# Fitting a nanobody to a helical patch on OppF

How does a binder grip a surface made largely of alanine? Methyl groups offer little to hold, and the charged side chains around them are comfortable in water. That is the problem posed by this site on OppF, an oligopeptide transport ATP-binding protein from the PVC group of bacteria. Every structure and outcome here is computed, not measured in an assay.

The target, possibly one domain of the protein: MSTPLLTVDNLRVTYRVGRRRVAAVKGVSFSVARGQCLGIVGESGSGKSSLARAILALEPAATGQVIFAGEDVLKMSRAARQVFRRRAQMVFQDPLGSLNPRLKIGAALAEVLRVHGLARNRREAAAQTAAWLATVGLDAEYATRFPHELSGGQRQRVNLARALCVGAEFLVADEPVSALDVSVQAQILNLLKTLQTERGITWVLIGHDLAVMRHMADELVVMQAGEVVEHGRAVDILASPQHPYTRELVAAVPDVDRALQCRA

The starting nanobody: EVQLVESGGGLVQPGRSLTLSCAASGFTVGDYLMGWYRQAPGKQRELVAAILDDEIYYADSVKGRFTISRDNAKNSIYLQMNSLRPEDTALYYCAALDLEDFSEIYWGQGTQVTVSS

In silico complex, binder last:
């Protein structure tokens, strides 16, 4: 067995809300192999979003251990953390917030490449920009658009291109397709699978839609009330859920999918 | 006036080769990011290959089979397509993308490539 890309050990996240303490994550442990997709499922309030932020070192309230590529991200130096932030990123949560909104998409990506020293000159940055847009399936015409002129699916593709172009290898996506119509959802999920299989991207997908997880996830972590209640191969958990909560989630899949389609 | 004129498309059997040409007028091909794009029925247009100076990009699906080249004297770019497959069937476009601010992209009318037995 190869060394996992990410190892999480007894990770806790506790918030203060006024005078109260809320334990959003209550000592969870798991690992993610390089090039795999881990699904994290649970209902609203299960702690999955707090967990996502914690494993990316975006949550000051996190304690425990998170080892990324052999280094503890909760105890990194400032310099090591800057490298980590490029290698491991959250995508789709604010798709265009990291791009200069006053630049056309092509120019904005080229600027990112030049700022990070990944292109030596303007012409090299332009060539790399075209290649990254192609990688995420965006037509070249969108390079001449401003960020506010893009559809939801186009914004997500640009967000991926931005993350990939600076060297991201580990990506966390929170509810990656929940705001998209069914046809666009399929296109985005296929893109994520292609990035996993052809470019070795390691994924953590967070959501409540088990149909998405059946399609995408190699392993599942099921969360309830800040705890991991079931963990294993996605095919095994979906075929034979052991924990009562997991059984409820699996039993609801056909009805949940139908309800979502009716809302469209 | 900027124009891009593609030629060289046609109907071919799987495994055969075609060469596409794109003649540019109204600008110098060396000053633009030049590329070949394709659009299959019901699909989005995708980049196939691009060239700028000595930097060349190929889509993974065509790498090793297709070769892009530029002839500055004829102000043209080419796409040599070898070992053609049915999934290469598409309308192929030549494009020129502005290097400054990405302000403009120019498209040709396209040339059809059909690969079937």
């Amino acid at each position: 067995m190869s060394t996992p890309l990410l190892t999480v050990d007894n990770l806790r996240v506790t918030y203060r809300v006024g005078r109260r303490r809320v334990a959003a994550v209550k000592g969870v442990s798991f690992s993610v192999a390089r090039g795999q997709c881990l699904g994290i499922v649970g209902e609203s309030g299960s702690g999955k979003s707090s967990l996502a932020r914690a494993i990316l070192a975006l949550e000051p309230a996190a304690t425990g251990q998170v080892i990324f590529a052999g280094e503890d991200v909760l105890k990194m130096s400032r310099a090591a953390r800057q490298v980590f932030r490029r290698r491991a990123q959250m995508v789709f949560q604010d798709p265009l917030g990291s791009l200069n909104p006053r630049l056309k998409i092509g120019a904005a990506l080229a600027e990112v490449l030049r700022v990070h020293g990944l292109a030596r000159n303007r012409r090299e940055a332009a060539a790399q920009t075209a290649a990254w847009l192609a990688t995420v399936g965006l037509d070249a015409e969108y390079a001449t658009r401003f960020p506010h002129e893009l559809s939801g699916g186009q914004r997500q593709r640009v967000n991926l291109a931005r993350a990939l172009c600076v060297g991201a290898e580990f990506l966390v996506a929170d509810e990656p397709v929940s705001a998209l119509d069914v046809s666009v959802q399929a296109q985005i999920l296929n893109l994520l699978k292609t990035l996993q299989t052809e470019r070795g991207i390691t994924w953590v997908l967070i959501g409540h839609d088990l149909a998405v997880m059946r399609h995408m996830a190699d392993e599942l972590v099921v969360m309830q009330a800040g705890e991991v209640v079931e963990h294993g191969r996605a095919v095994d958990i979906l075929a034979s859920p052991q924990h009562p909560y997991t059984r409820e989630l699996v039993a609801a899949v056909p009805d949940v999918d139908r309800a979502l389609q009716c809302r469209a | 006036e900027v124009q891009l004129v593609e030629s060289g498309g046609g109907l071919v059997q799987p495994g055969r080769s075609l060469t596409l040409s794109c003649a540019a007028s109204g600008f110098t091909v060396g000053d633009y990011l030049m590329g070949w794009y394709r659009q299959a029925p019901g699909k989005q247009r995708e980049l196939v290959a691009a060239i700028l100076d000595d930097e060349i990009y190929y889509a993974d699906s065509v790498k090793g089979r297709f070769t892009i080249s530029r002839d500055n004297a004829k102000n043209s770019i080419y796409l040599q397509m070898n070992s053609l497959r049915p999934e290469d069937t598409a309308l192929y476009y030549c494009a020129a993308l502005d290097l400054e601010d990405f302000s403009e992209i120019y498209w040709g009318q396209g040339t059809q490539v059909t690969v079937s037995s």

Numbering runs sequentially along each chain rather than by an antibody scheme. Swaps are always in the nanobody, and each mutant is compared with the template, the best design so far.

## 1. G30Y/F102H

G30, in CDR1, makes a backbone hydrogen bond to target R123. F102, in CDR3, lies against target G106, A107, A110, A126, T129 and A143. In what direction, if any, would G30Y/F102H move binding?

Prediction: Downward. The mutant has no reliable placement. Histidine may be too polar for this patch, but either swap could be responsible.

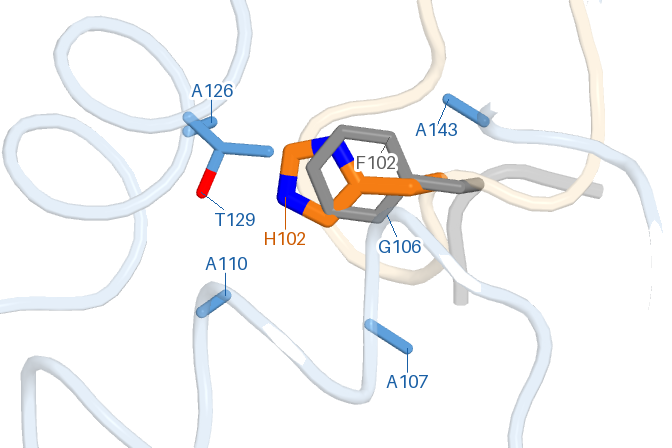
F102H beside target G106, A107, A110, A126, T129 and A143, with the old side chain gray, the new one orange and target residues blue. Throughout, dashed lines are the polar contacts of just the one model drawn; some don't hold up in repeat predictions, and the text doesn't count them.

## 2. L33S/E100Y

L33, in CDR1, touches target A127, and E100, in CDR3, forms a salt bridge with target R122. If the template acquires L33S/E100Y, which way does binding move?

Prediction: Downward, most likely. The docking becomes uncertain, perhaps through loss of the nonpolar contact, the charge pair or both.

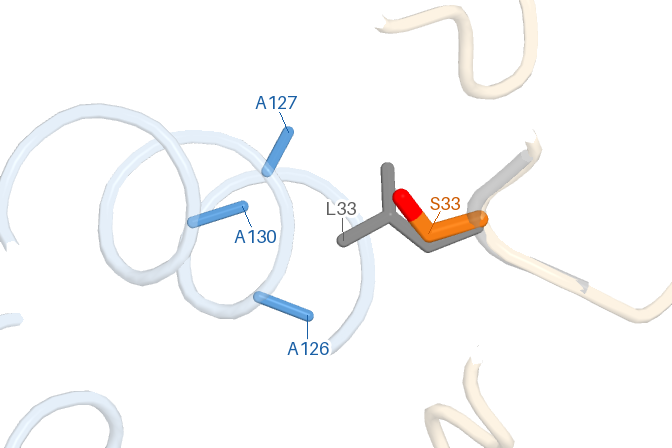
L33S beside target A126, A127 and A130.

## 3. F102T

The F102 ring covers the small residues around target A107 and A126. Does F102T gain or lose affinity?

Prediction: It loses affinity. No dependable complex emerges. Threonine is probably too short and polar to replace the ring.

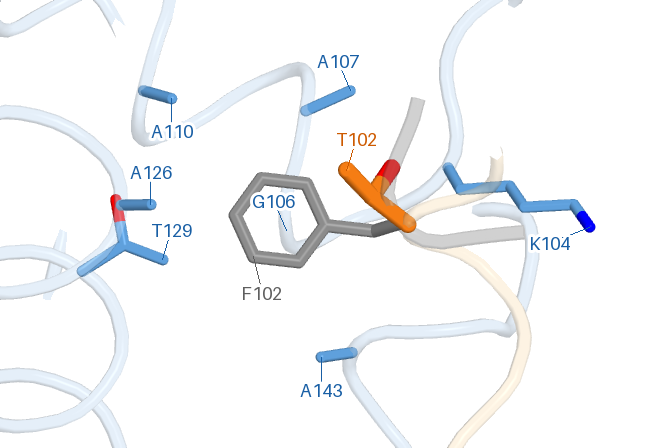
F102T, overlaid on the template's pose, near target G106, A107, A126 and A143.

## 4. E55Y

E55, in CDR2, sits near another negative charge, target E124. Where, if anywhere, would E55Y move binding?

Prediction: Upward. Y55 rests on target A127, so the swap plausibly relieves repulsion while adding nonpolar contact. This mutant becomes the template.

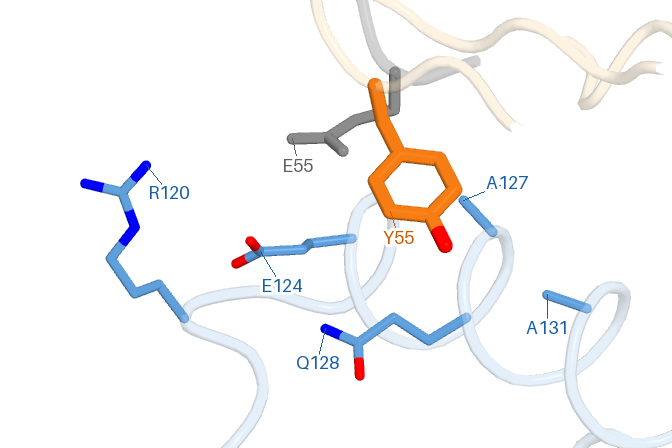
E55Y beside target E124, A127 and Q128.

## 5. E100D

E100 pairs with target R122. Suppose the template acquires E100D: which way does binding go?

Prediction: Probably nowhere; it stays about flat. The shorter D100 only grazes R122, suggesting that this salt bridge contributes little. The template keeps E100.

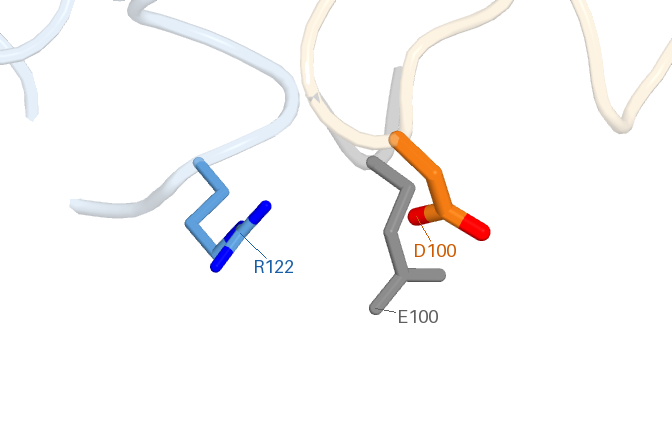
E100D beside target R122.

## 6. F102V

In this template, F102 contacts target G106, A107, A110, A126 and A143. Does F102V gain or lose affinity?

Prediction: It loses a great deal. The nanobody cannot be placed with confidence. Valine is nonpolar but small, so greasiness alone seems insufficient.

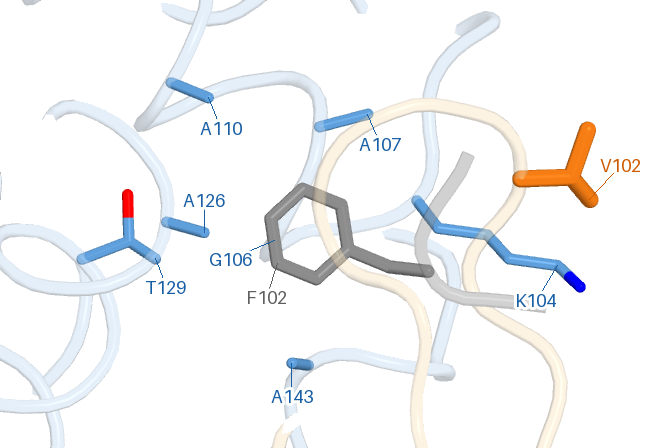
F102V near target G106, A107, A126 and A143.

## 7. I105V

I105, in CDR3, currently touches target A140. In what direction, if any, would I105V move binding?

Prediction: Upward. V105 meets target A140, E141 and T144. The smaller side chain may settle more easily, though isoleucine reaches those same residues in the starting design, so contacts do not fully explain the gain. V105 is carried forward.

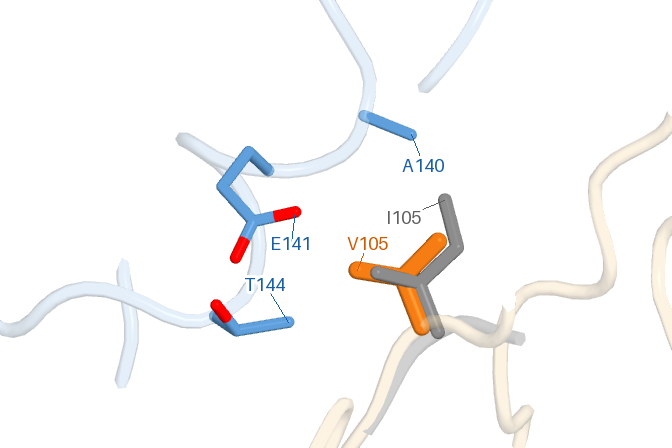
I105V beside target A140, E141 and T144.

## 8. L52W/F102Q

L52, in CDR2, leans on target R123 and A127, while F102 covers the alanine-rich patch. If the template takes on L52W/F102Q, which way does binding move?

Prediction: Sharply downward, most likely. No convincing arrangement appears. Replacing the ring with polar glutamine could account for this, so tryptophan's own effect is unknown.

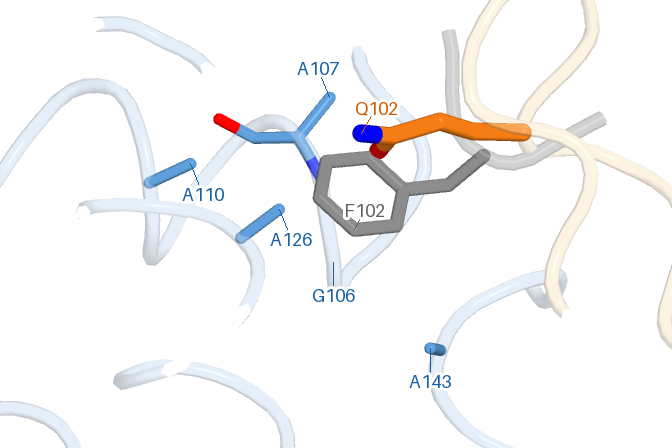
F102Q, overlaid on the template's pose, near target G106, A107, A126 and A143.

## 9. L99Y/F102I

L99, in CDR3, touches target R123 and makes a backbone hydrogen bond to target R122. F102 occupies its usual patch. Does L99Y/F102I gain or lose affinity?

Prediction: It loses heavily. The binding geometry is unresolved. Isoleucine's lack of a flat face is a likely cause, although Y99 may contribute.

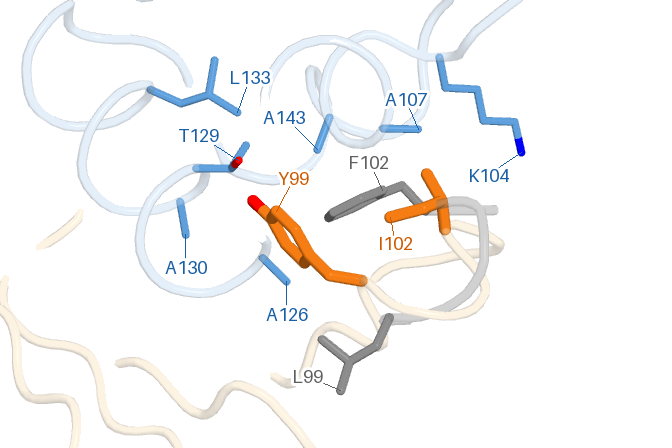
L99Y/F102I near target K104, A107, A126, A130 and A143.

## 10. F102L

F102 spans target residues including A107, A126 and A143. In what direction, if any, would F102L move binding?

Prediction: Steeply downward. Again there is no trustworthy placement. Since even a sizeable aliphatic side chain falls short, the patch appears to need the breadth and flatness of a phenyl ring.

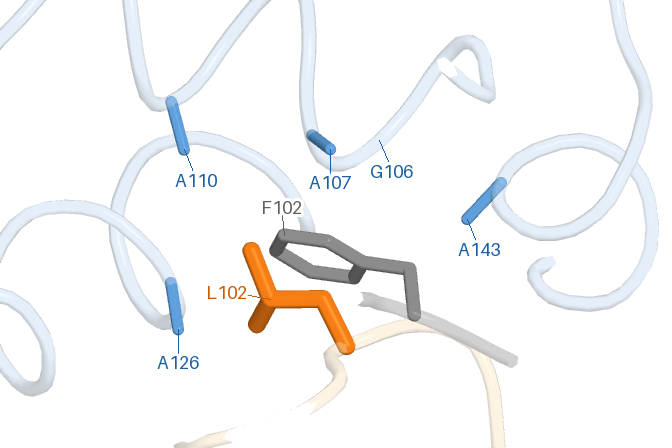
F102L beside target G106, A107, A110, A126 and A143.

## 11. E100Q/V105L

E100 now only brushes target R122, and V105 contacts target A140, E141 and T144. Were the template to acquire E100Q/V105L, where would binding go?

Prediction: Far downward, most likely. Q100 makes a backbone hydrogen bond to R122, and L105 keeps A140 and E141 but loses T144. Binder R45 gains a salt bridge to target E141, but binder Y37, L97 and S103 lose contacts with target D139, A143 and K104, respectively. Leucine may nudge the loop out of place, though neither swap is tested alone.

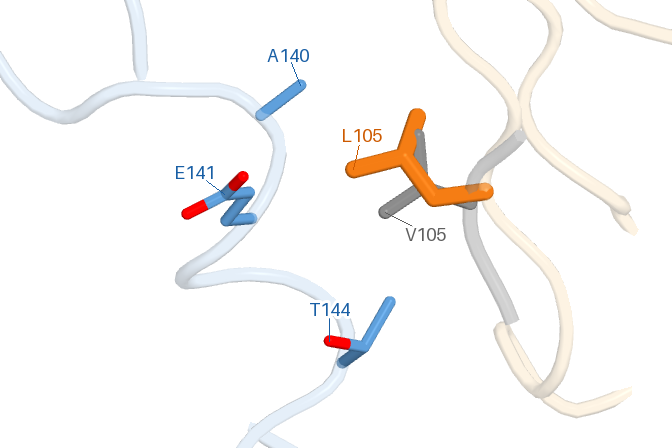
V105L beside target A140, E141 and T144.

## 12. L97I

L97, in CDR3, rests against target A143. Does L97I gain or lose affinity?

Prediction: It loses affinity. I97 touches target A140 instead, binder F102 trades target A110 for T129, and binder S103 loses its backbone hydrogen bond to target K104. Branching next to the backbone may shift how CDR3 sits.

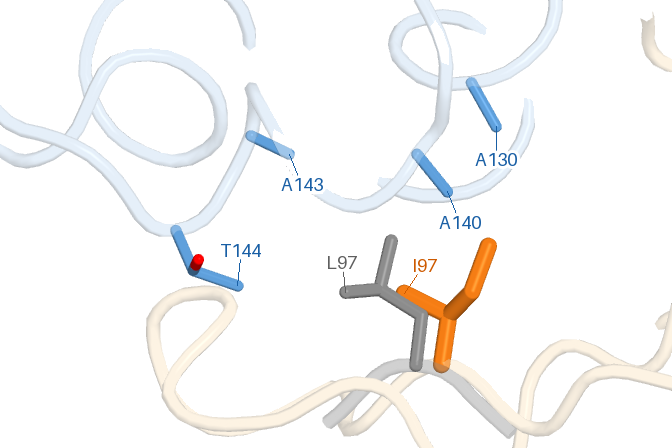
L97I beside target A130, A140, A143 and T144.

## 13. L52F/L97M

L52 contacts target R123 and A127, and L97 contacts target A143. In what direction, if any, would L52F/L97M move binding?

Prediction: Upward. F52 keeps the same partners, while M97 reaches target A130. Binder L99 leaves R123 and gains target A126. The backbone hydrogen bond to R123 passes from binder G30 to D31, and a salt bridge from binder D54 to target R120 replaces that from binder D53 to R123.

A broader ring and a flexible, unbranched chain may fit the helix better, but the credit belongs to the pair. Both swaps enter the template.

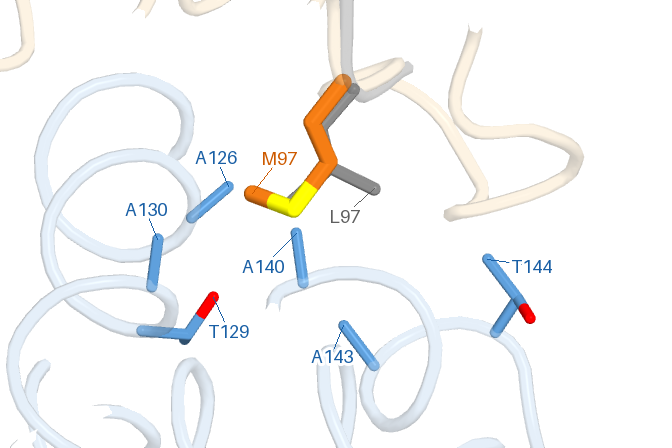
L97M near target A126, A130, A140 and A143.

## 14. Y55E

Y55 now lies on target A127 and Q128. If the template acquires Y55E, which way does binding move?

Prediction: Strongly downward, most likely. The complex is no longer well defined. Glutamate removes the ring and presumably restores repulsion with target E124, consistent with mutant 4.

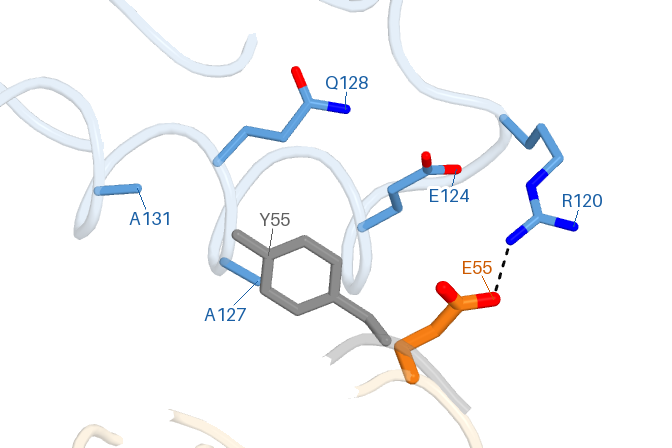
Y55E beside target E124, A127 and Q128.

## 15. F52Y/V105Y

F52 sits against target R123 and A127, and V105 against target A140 and E141. Does F52Y/V105Y gain or lose affinity?

Prediction: It loses a great deal. Both tyrosines keep those partners, Y52 adds a hydrogen bond to R123, and binder R45 gains a salt bridge to E141. However, binder W107 loses its packing and hydrogen bond with E141. Bulk at 105 may displace it, or the hydroxyl at 52 may be costly to take out of water. New polar contacts do not guarantee a better interface.

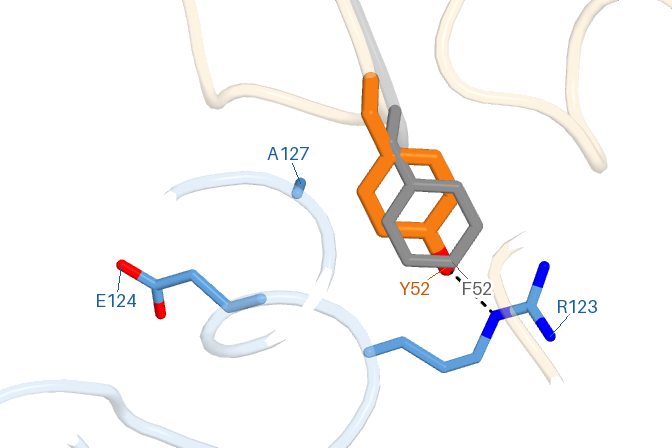
F52Y beside target R123, E124 and A127.

## 16. M97D/L99I

M97 touches target A130, and L99 touches target A126 and A127. Where, if anywhere, would M97D/L99I move binding?

Prediction: Far downward. The mutant finds no credible position. Burying a charge against alanine is probably expensive, though the altered branching at 99 could also matter.

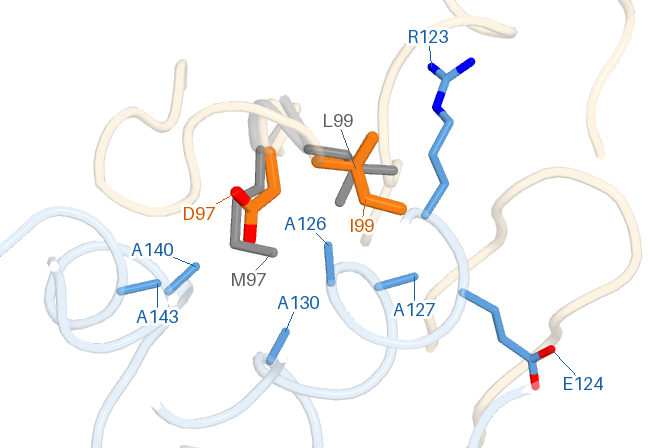
M97D/L99I, overlaid on the template's pose, near target A126, A127, A130 and A143.

## 17. F52K/L99K

F52 covers target R123 and A127, and L99 covers target A126 and A127. Suppose the template acquires F52K/L99K: which way does binding go?

Prediction: Sharply downward, most likely. K52 retains only R123, and K99 has no lasting partner. Binder D31 loses its bond to R123, and binder Y37 lets go of target D139 and A140. New contacts from binder L33, Q44 and D53 do not compensate. The lysines likely sacrifice nonpolar packing while bringing positive charge near an arginine.

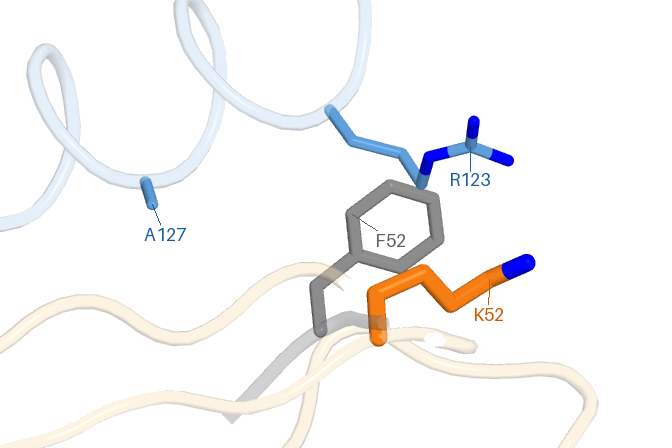
F52K beside target R123 and A127.

## What this target wants

The best design is mutant 13, carrying L52F/E55Y/L97M/I105V. It is predicted to bind far better than the start, with a confidently modelled interface.

Its sequence: EVQLVESGGGLVQPGRSLTLSCAASGFTVGDYLMGWYRQAPGKQRELVAAIFDDYIYYADSVKGRFTISRDNAKNSIYLQMNSLRPEDTALYYCAAMDLEDFSEVYWGQGTQVTVSS

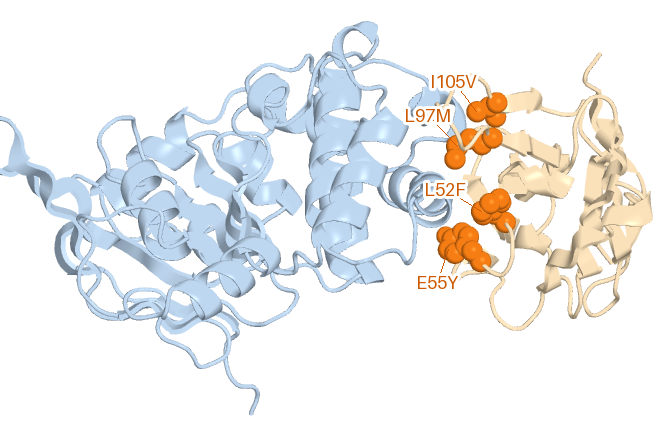
The final complex, with the target pale blue, the nanobody pale orange and the side chains that differ from the start as orange spheres.

The predictions favor nonpolar side chains shaped to the target's alanines. Binder F102 is the clearest case, since every replacement tried does worse. F52 and Y55 lay rings around target A127, while M97 and L99 cover target A130 and A126. Small V105 suits the surface at target A140 and E141. Nearby, the binder's framework residues Y37, R45 and W107 engage target D139 through E141, although no swap tests them.

The predictions disfavor losing the phenyl ring at binder position 102, negative charge at 55 and isoleucine at 97. Less certainly, because the evidence comes from paired swaps, they also disfavor bulk at 105 and charge at 52, 97 or 99.